The starting design was a minibinder of 81 residues, set against the potassium transporter TrkA from Verrucomicrobiae, or possibly one domain of it. Nothing was measured at the bench: all structures and effects on binding were computed.

Target: MKFCIIGLGTFGTHLARQLARDGHEVVAVDNNPAHIHALKDEIEYLILADCTDLNAFHEIPVDACDAVILAIGEDFEASLSVAGNLQQLGAKRIISRIINPLHGRLLKLLKIDELMIPEAMAAAWLTRSLKSPDLIDSLDLGGGYEIAQVLAPPAFVGKTLQDVGLRSKYDLNLVTIAKGRGTTALSSTRQSISKVLGIPLPDRVFESDDILVLFGYGKDVRRMMRDHNVG

Starting design: SAVEEAARRFRLLIRRLRDDSGSGSASIELLSASESESGFLRFRFRFRSRSSGRIFFVVVIRRADDDNDDALYRLFRRVLN

Backbone model:
Amino acid sequence: MKFCIIGLGTFGTHLARQLARDGHEVVAVDNNPAHIHALKDEIEYLILADCTDLNAFHEIPVDACDAVILAIGEDFEASLSVAGNLQQLGAKRIISRIINPLHGRLLKLLKIDELMIPEAMAAAWLTRSLKSPDLIDSLDLGGGYEIAQVLAPPAFVGKTLQDVGLRSKYDLNLVTIAKGRGTTALSSTRQSISKVLGIPLPDRVFESDDILVLFGYGKDVRRMMRDHNVG
Amino acid sequence: SAVEEAARRFRLLIRRLRDDSGSGSASIELLSASESESGFLRFRFRFRSRSSGRIFFVVVIRRADDDNDDALYRLFRRVLN
Repeated sequence: MKFCIIGLGTFGTHLARQLARDGHEVVAVDNNPAHIHALKDEIEYLILADCTDLNAFHEIPVDACDAVILAIGEDFEASLSVAGNLQQLGAKRIISRIINPLHGRLLKLLKIDELMIPEAMAAAWLTRSLKSPDLIDSLDLGGGYEIAQVLAPPAFVGKTLQDVGLRSKYDLNLVTIAKGRGTTALSSTRQSISKVLGIPLPDRVFESDDILVLFGYGKDVRRMMRDHNVG
Repeated sequence: SAVEEAARRFRLLIRRLRDDSGSGSASIELLSASESESGFLRFRFRFRSRSSGRIFFVVVIRRADDDNDDALYRLFRRVLN
């Protein structure tokens, strides 16, 4: 796929790198030469331009990109100007970060509906991690249900799935067991999982490095964790 | 023309910066220069990264009446240093 990243601050730079590492074609655009230079080893095609000027966009192939990402993080007027320019040029898909609530409302009036707040997403992930040190990640499914990744409690090690009674005691379903390389508090992804072990058998003995993938109510996940975490 | 004048200015600047660095390496090359009907200048440069040796390309887009080369000069200096 081909992506255009406009705004190469911290977020835009990380996004460009990850998309390029995943094998996508990336065009990275910024008016700051230091930001351009920072990507020299990972991005082959860089554009030094001021995107707030509509006429500069004639040289940016936005209509050839599968998506254009507005990653401008501080200048909301510049972001709005670029958004309007992208719409005039027929960009297929526009995804924008929101700098503040007014900026978000104005983008919606322009009918740009794919909006994100990277800082809020990271803060929410870190908050969950700090509240629950043994909780690696969780996916909210609605209605109080979640899929949670937790480190196996020490009390489970050496016991079988049948012995610990996840379903009978906690109303939790063990979806699978995984192994990881470690957990980082700065990651909102499942980068800590390196291997999924498939469907667990009732006689499988838990190991200290097991990551449990659980389905159930979030309250039941936390209750199970409290029951086995004496610290 | 504005594009030809700017291109000549950039080639001289690249040569001067290269000479000051003491390197005989061709780390920066202007590949093409063009002017659009709307009065914008487009310059395509090929750069060699000193840290990795990789080739990367930068397209510089600016208005024809903009004679402020500071951003491009800073980019050249970073590549050559």

The binder's third strand ran alongside a target strand, with V59 and I61 forming backbone hydrogen bonds to target L46 and L48. Its second helix lay over target P33, A34 and H37. At one end of the sheet, binder F40 met target D53, N55 and A56; at the other, serines and R54 engaged target D41. Each candidate carried mutations in the template, the best binder up to that point.

Owing to R74E, the complex was predicted to strengthen. This position in the binder's second helix touched target P33 both before and after, so the contacts did not explain the gain. Reversing the charge may have relieved repulsion on an arginine-rich helix. R74E entered the template.

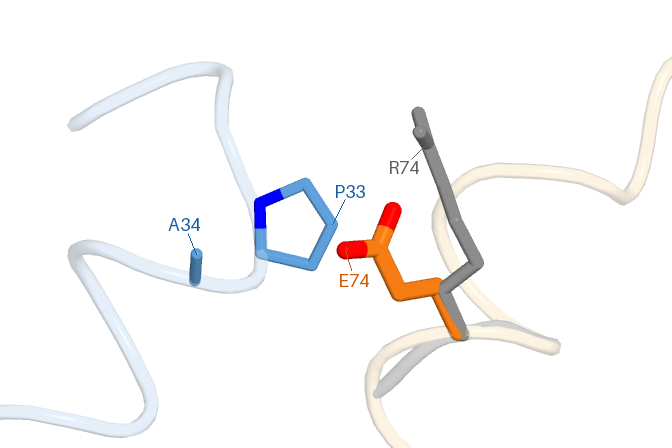
R74E beside target P33 and A34, with the old side chain gray, the new one orange and target residues blue. Here and below, any dashes link polar atoms that lie close in one sampled model; the text goes by what most predictions agree on, which may be fewer bonds.

With F40I, the modelled affinity rose. In the second strand, isoleucine kept the phenylalanine's contacts with target N55 and A56 but gave up D53, while binder S36 lost a hydrogen bond to target E59. A compact, β-branched side chain plausibly suited both the strand and the small surface offered by the alanine. F40I was carried forward.

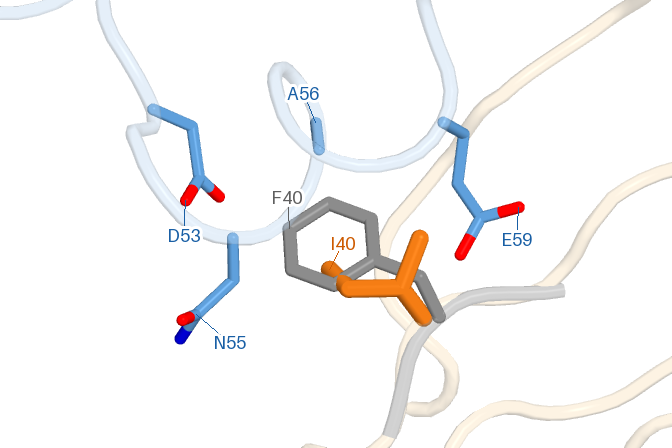
F40I with target D53, N55, A56 and E59.

I40Q+F56I, compared with the template, was predicted to reduce affinity sharply. Glutamine hydrogen-bonded to target D53 but left A56, while I56 in the third strand still met target K40. Despite some new contacts elsewhere, binder V58 parted from target I36, and binder A71 and E74 from target P33. Lost nonpolar contact may have outweighed the polar gains, though neither mutation could be blamed alone.

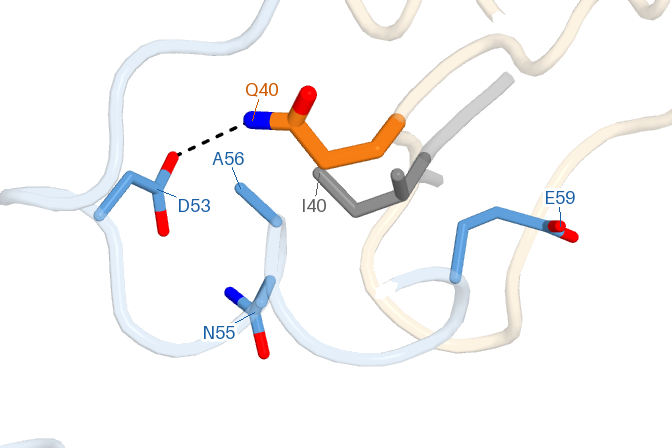
I40Q with target D53, N55, A56 and E59.

The computed effect of F10Q on binding was a large reduction, and the binder could no longer be placed reliably. F10, in the first helix, had made no consistent contact with the target. It probably belonged to the binder's own core, where a polar amide would replace an aromatic ring poorly.

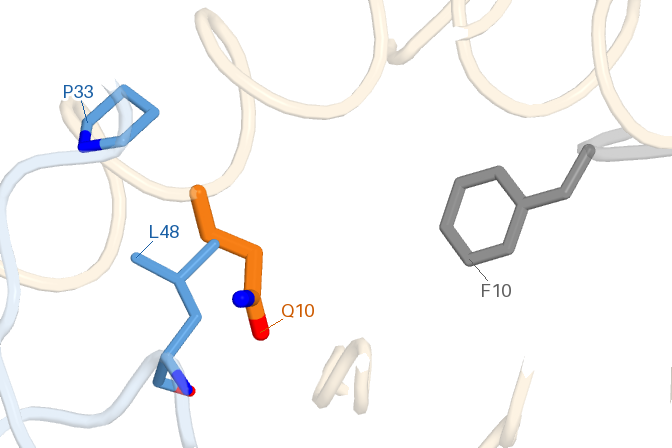
F10Q, laid onto the earlier pose, with target P33 and L48.

For L75Y, predicted affinity was severely compromised. The leucine, in the second helix, had rested against target H37; with tyrosine, no dependable binding arrangement emerged. The larger, rigid ring and its hydroxyl may not have fitted where the two helices met.

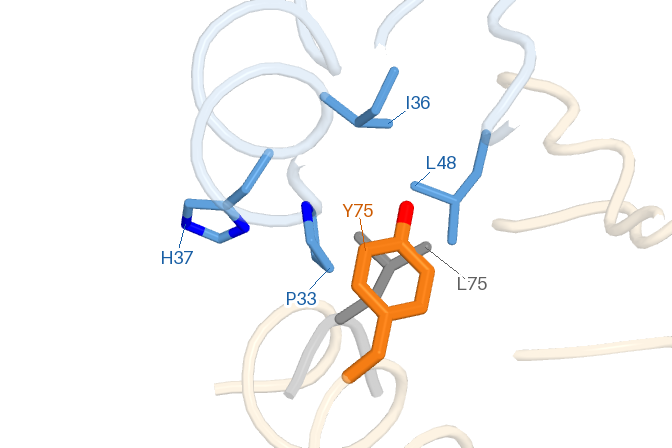
L75Y with target P33, I36, H37 and L48.

Owing to I40L, the modelled complex weakened. Leucine still reached target N55 and A56, and binder R42 gained a salt bridge to target E59, but binder I61 lost touch with target I47. Because the two side chains are isomers, the result pointed to shape: branching next to the backbone seemed to serve this strand better.

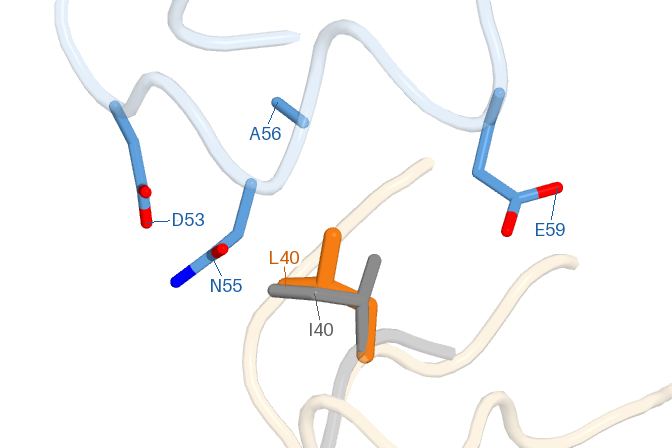
I40L with target D53, N55, A56 and E59.

With S38N, the expected affinity stayed about where it was. Both side chains touched target N55 from a binder loop, which apparently accepted either small polar residue. The template kept its serine.

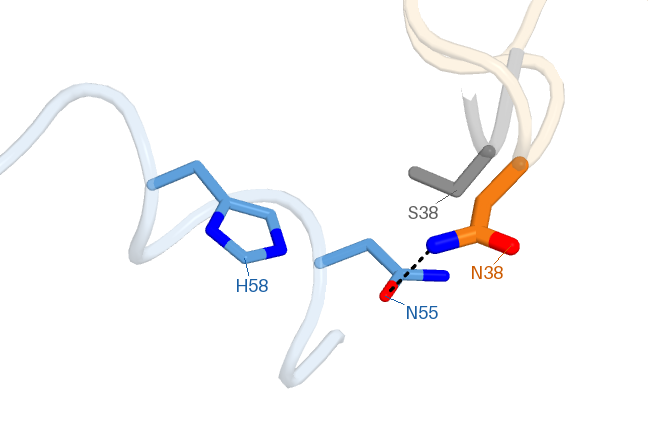
S38N with target N55 and H58.

R63H, set against the template, was predicted to reduce affinity. The third-strand arginine had only grazed target D53, whereas histidine lay against it and formed a hydrogen bond. That closer contact may have been poor compensation for losing a full positive charge near the aspartate.

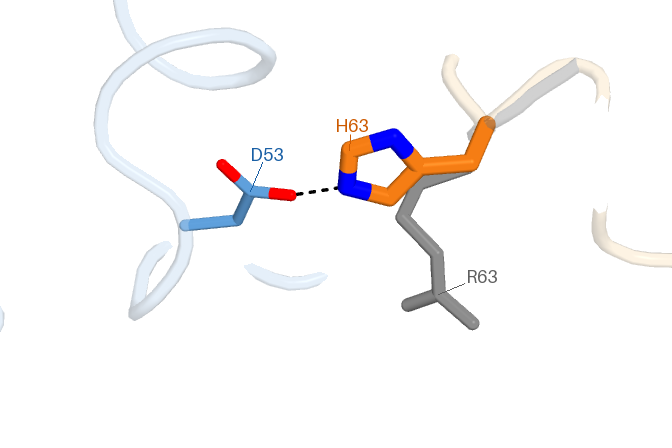
R63H with target D53.

The modelled effect of I40E on binding was a reduction. Glutamate kept target N55 and formed hydrogen bonds to target H58 and the backbone of A56, but lost the nonpolar contact with that alanine. Binder R42 and F57 gained contacts, while binder S38 left target N55 and binder I61 left target I47. A carboxylate was probably unwelcome near target D53 and E59.

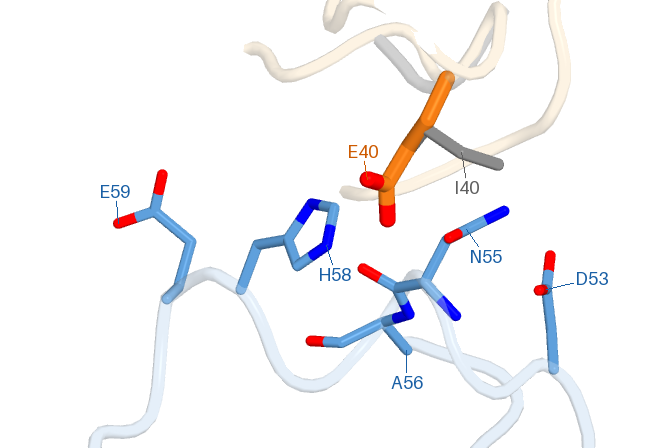
I40E with target D53, N55, A56, H58 and E59.

For F57H+L72V, computed affinity improved. Histidine in the third strand only brushed target E44 and L46, as phenylalanine had. Valine in the second helix lightly touched target L48, where leucine had made no lasting contact. Binder I40 also reached target E59, and binder L75 regained target P33. The smaller side chains may have let the binder settle closer, but their contributions were not separated. Both joined the template.

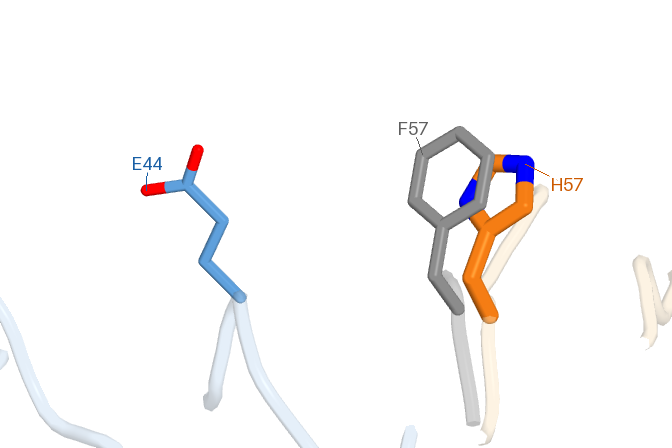
F57H with target E44.

Owing to V79L, the complex was predicted to weaken. The valine, late in the second helix, had scarcely reached target H37; leucine pressed against both H37 and K40. Binder F56 and H57 gained contacts along the target strand, but binder S49, S52 and V58 lost their holds on target K40, D41 and I36, respectively. The extra bulk seemed to shift the binder at the expense of existing interactions.

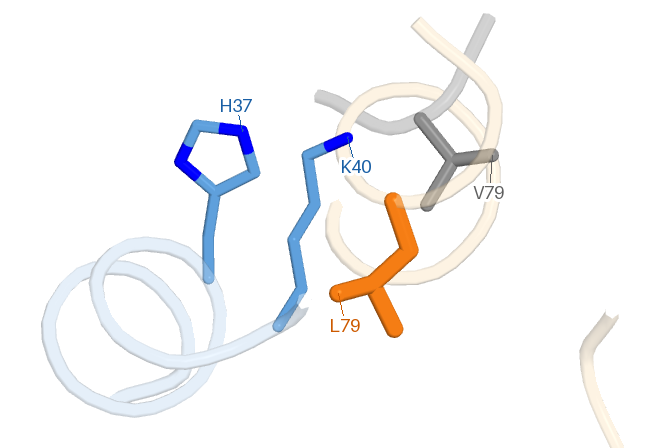
V79L with target H37 and K40.

With R54I+E74L, the predicted affinity fell steeply, and the binder's position became uncertain. R54 in the third strand had lain against target D41, and E74 against target P33. Replacing both with hydrocarbon removed a charge complementary to the aspartate and probably left nonpolar groups exposed to water. Either mutation, or both, could have been responsible.

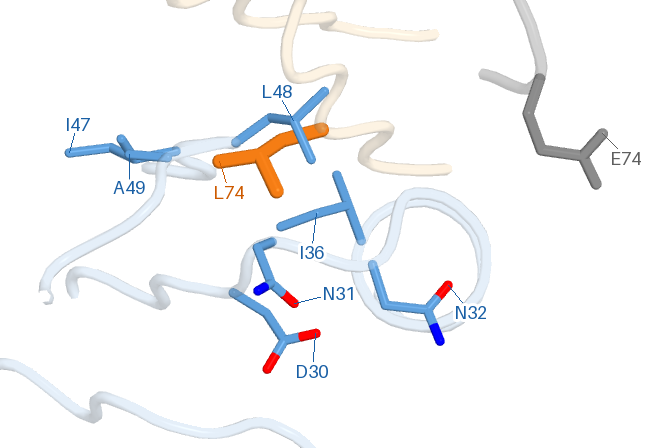
E74L, laid onto the earlier pose, with target D30, N31, N32, I36, I47, L48 and A49.

V72K, relative to the template, was predicted to reduce affinity greatly, leaving no trustworthy placement of the binder. The valine had sat just within reach of target L48. A long, charged lysine would probably be costly to bury in this nonpolar space, which had accepted both leucine and valine.

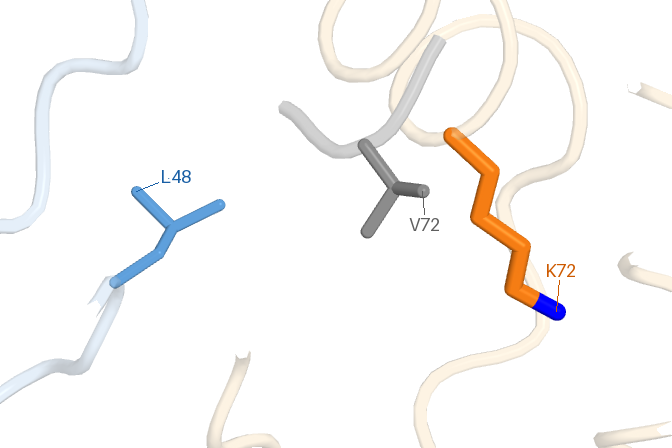
V72K, laid onto the earlier pose, with target L48.

The expected effect of I40V+I61H on binding was a large reduction. Valine retained target N55 but fell short of A56 and E59. Histidine preserved the backbone pairing with target L48 and the contacts with A49 and E59, and added I60. However, it lost target I47 and exchanged side-chain contact with A56 for a hydrogen bond to its backbone. New contacts from binder R42, R44 and S49 did not rescue the candidate. Together, the mutations probably thinned the nonpolar cover around target A56.

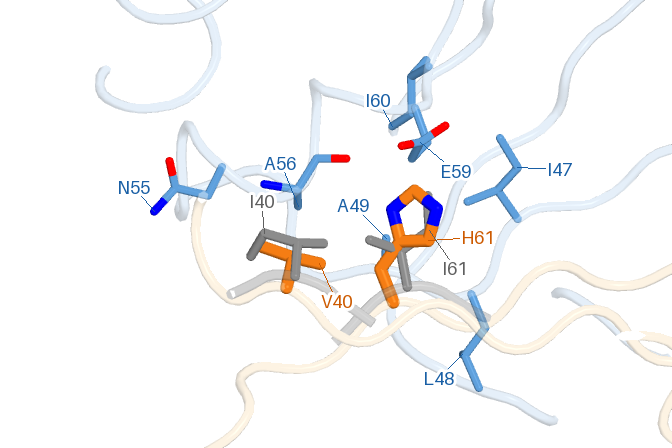
I40V+I61H with target I47, L48, A49, N55, A56, E59 and I60.

For H57W+R78H, modelled affinity was compromised. Tryptophan lay against target E44 and Y45, and its backbone paired with E44 and L46. In the second helix, H78 kept the arginine's contacts with target A34 and H37 and added a backbone hydrogen bond to H37. These richer contacts did not account for the decline, which could not be assigned to either mutation.

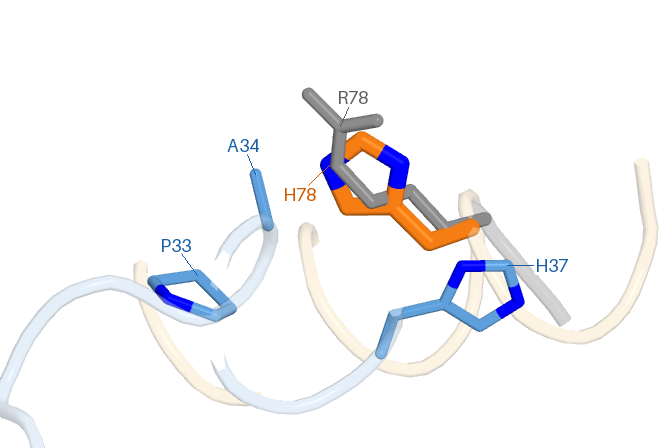
R78H with target P33, A34 and H37.

The best design overall carried F40I+F57H+L72V+R74E. It was predicted to bind far better than the starting design, with a confidently modelled interface that included a salt bridge from binder R63 to target D53.

Final design: SAVEEAARRFRLLIRRLRDDSGSGSASIELLSASESESGILRFRFRFRSRSSGRIFHVVVIRRADDDNDDAVYELFRRVLN

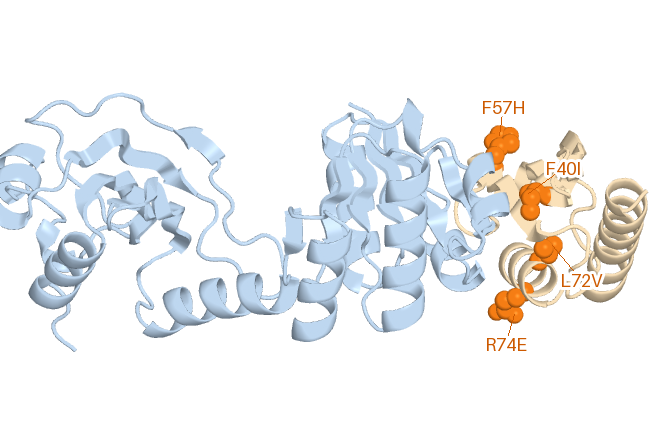
The final complex, with the target pale blue, the binder pale orange and side chains that differ from the start as orange spheres.

The predictions favored a binder that paired its strand with target L46 and L48 through V59 and I61, and covered the adjacent surface with nonpolar side chains at 58, 60 and 61. Isoleucine was preferred at binder position 40, against target N55, A56 and E59. Binder R63 suited target D53, while S49, S52, R54 and F56 held the region around target K40 and D41. Over target P33, A34 and H37, the favored binder helix presented A71, E74, L75 and R78, with valines at 72 and 79; V72 was favored together with H57.

The models argued against added bulk at binder positions 75 and 79, a positive charge at 72, and polar replacements at 10 and 40. They also cautioned against trading well-fitted nonpolar or charged side chains for extra hydrogen bonds, which repeatedly accompanied weaker predicted binding.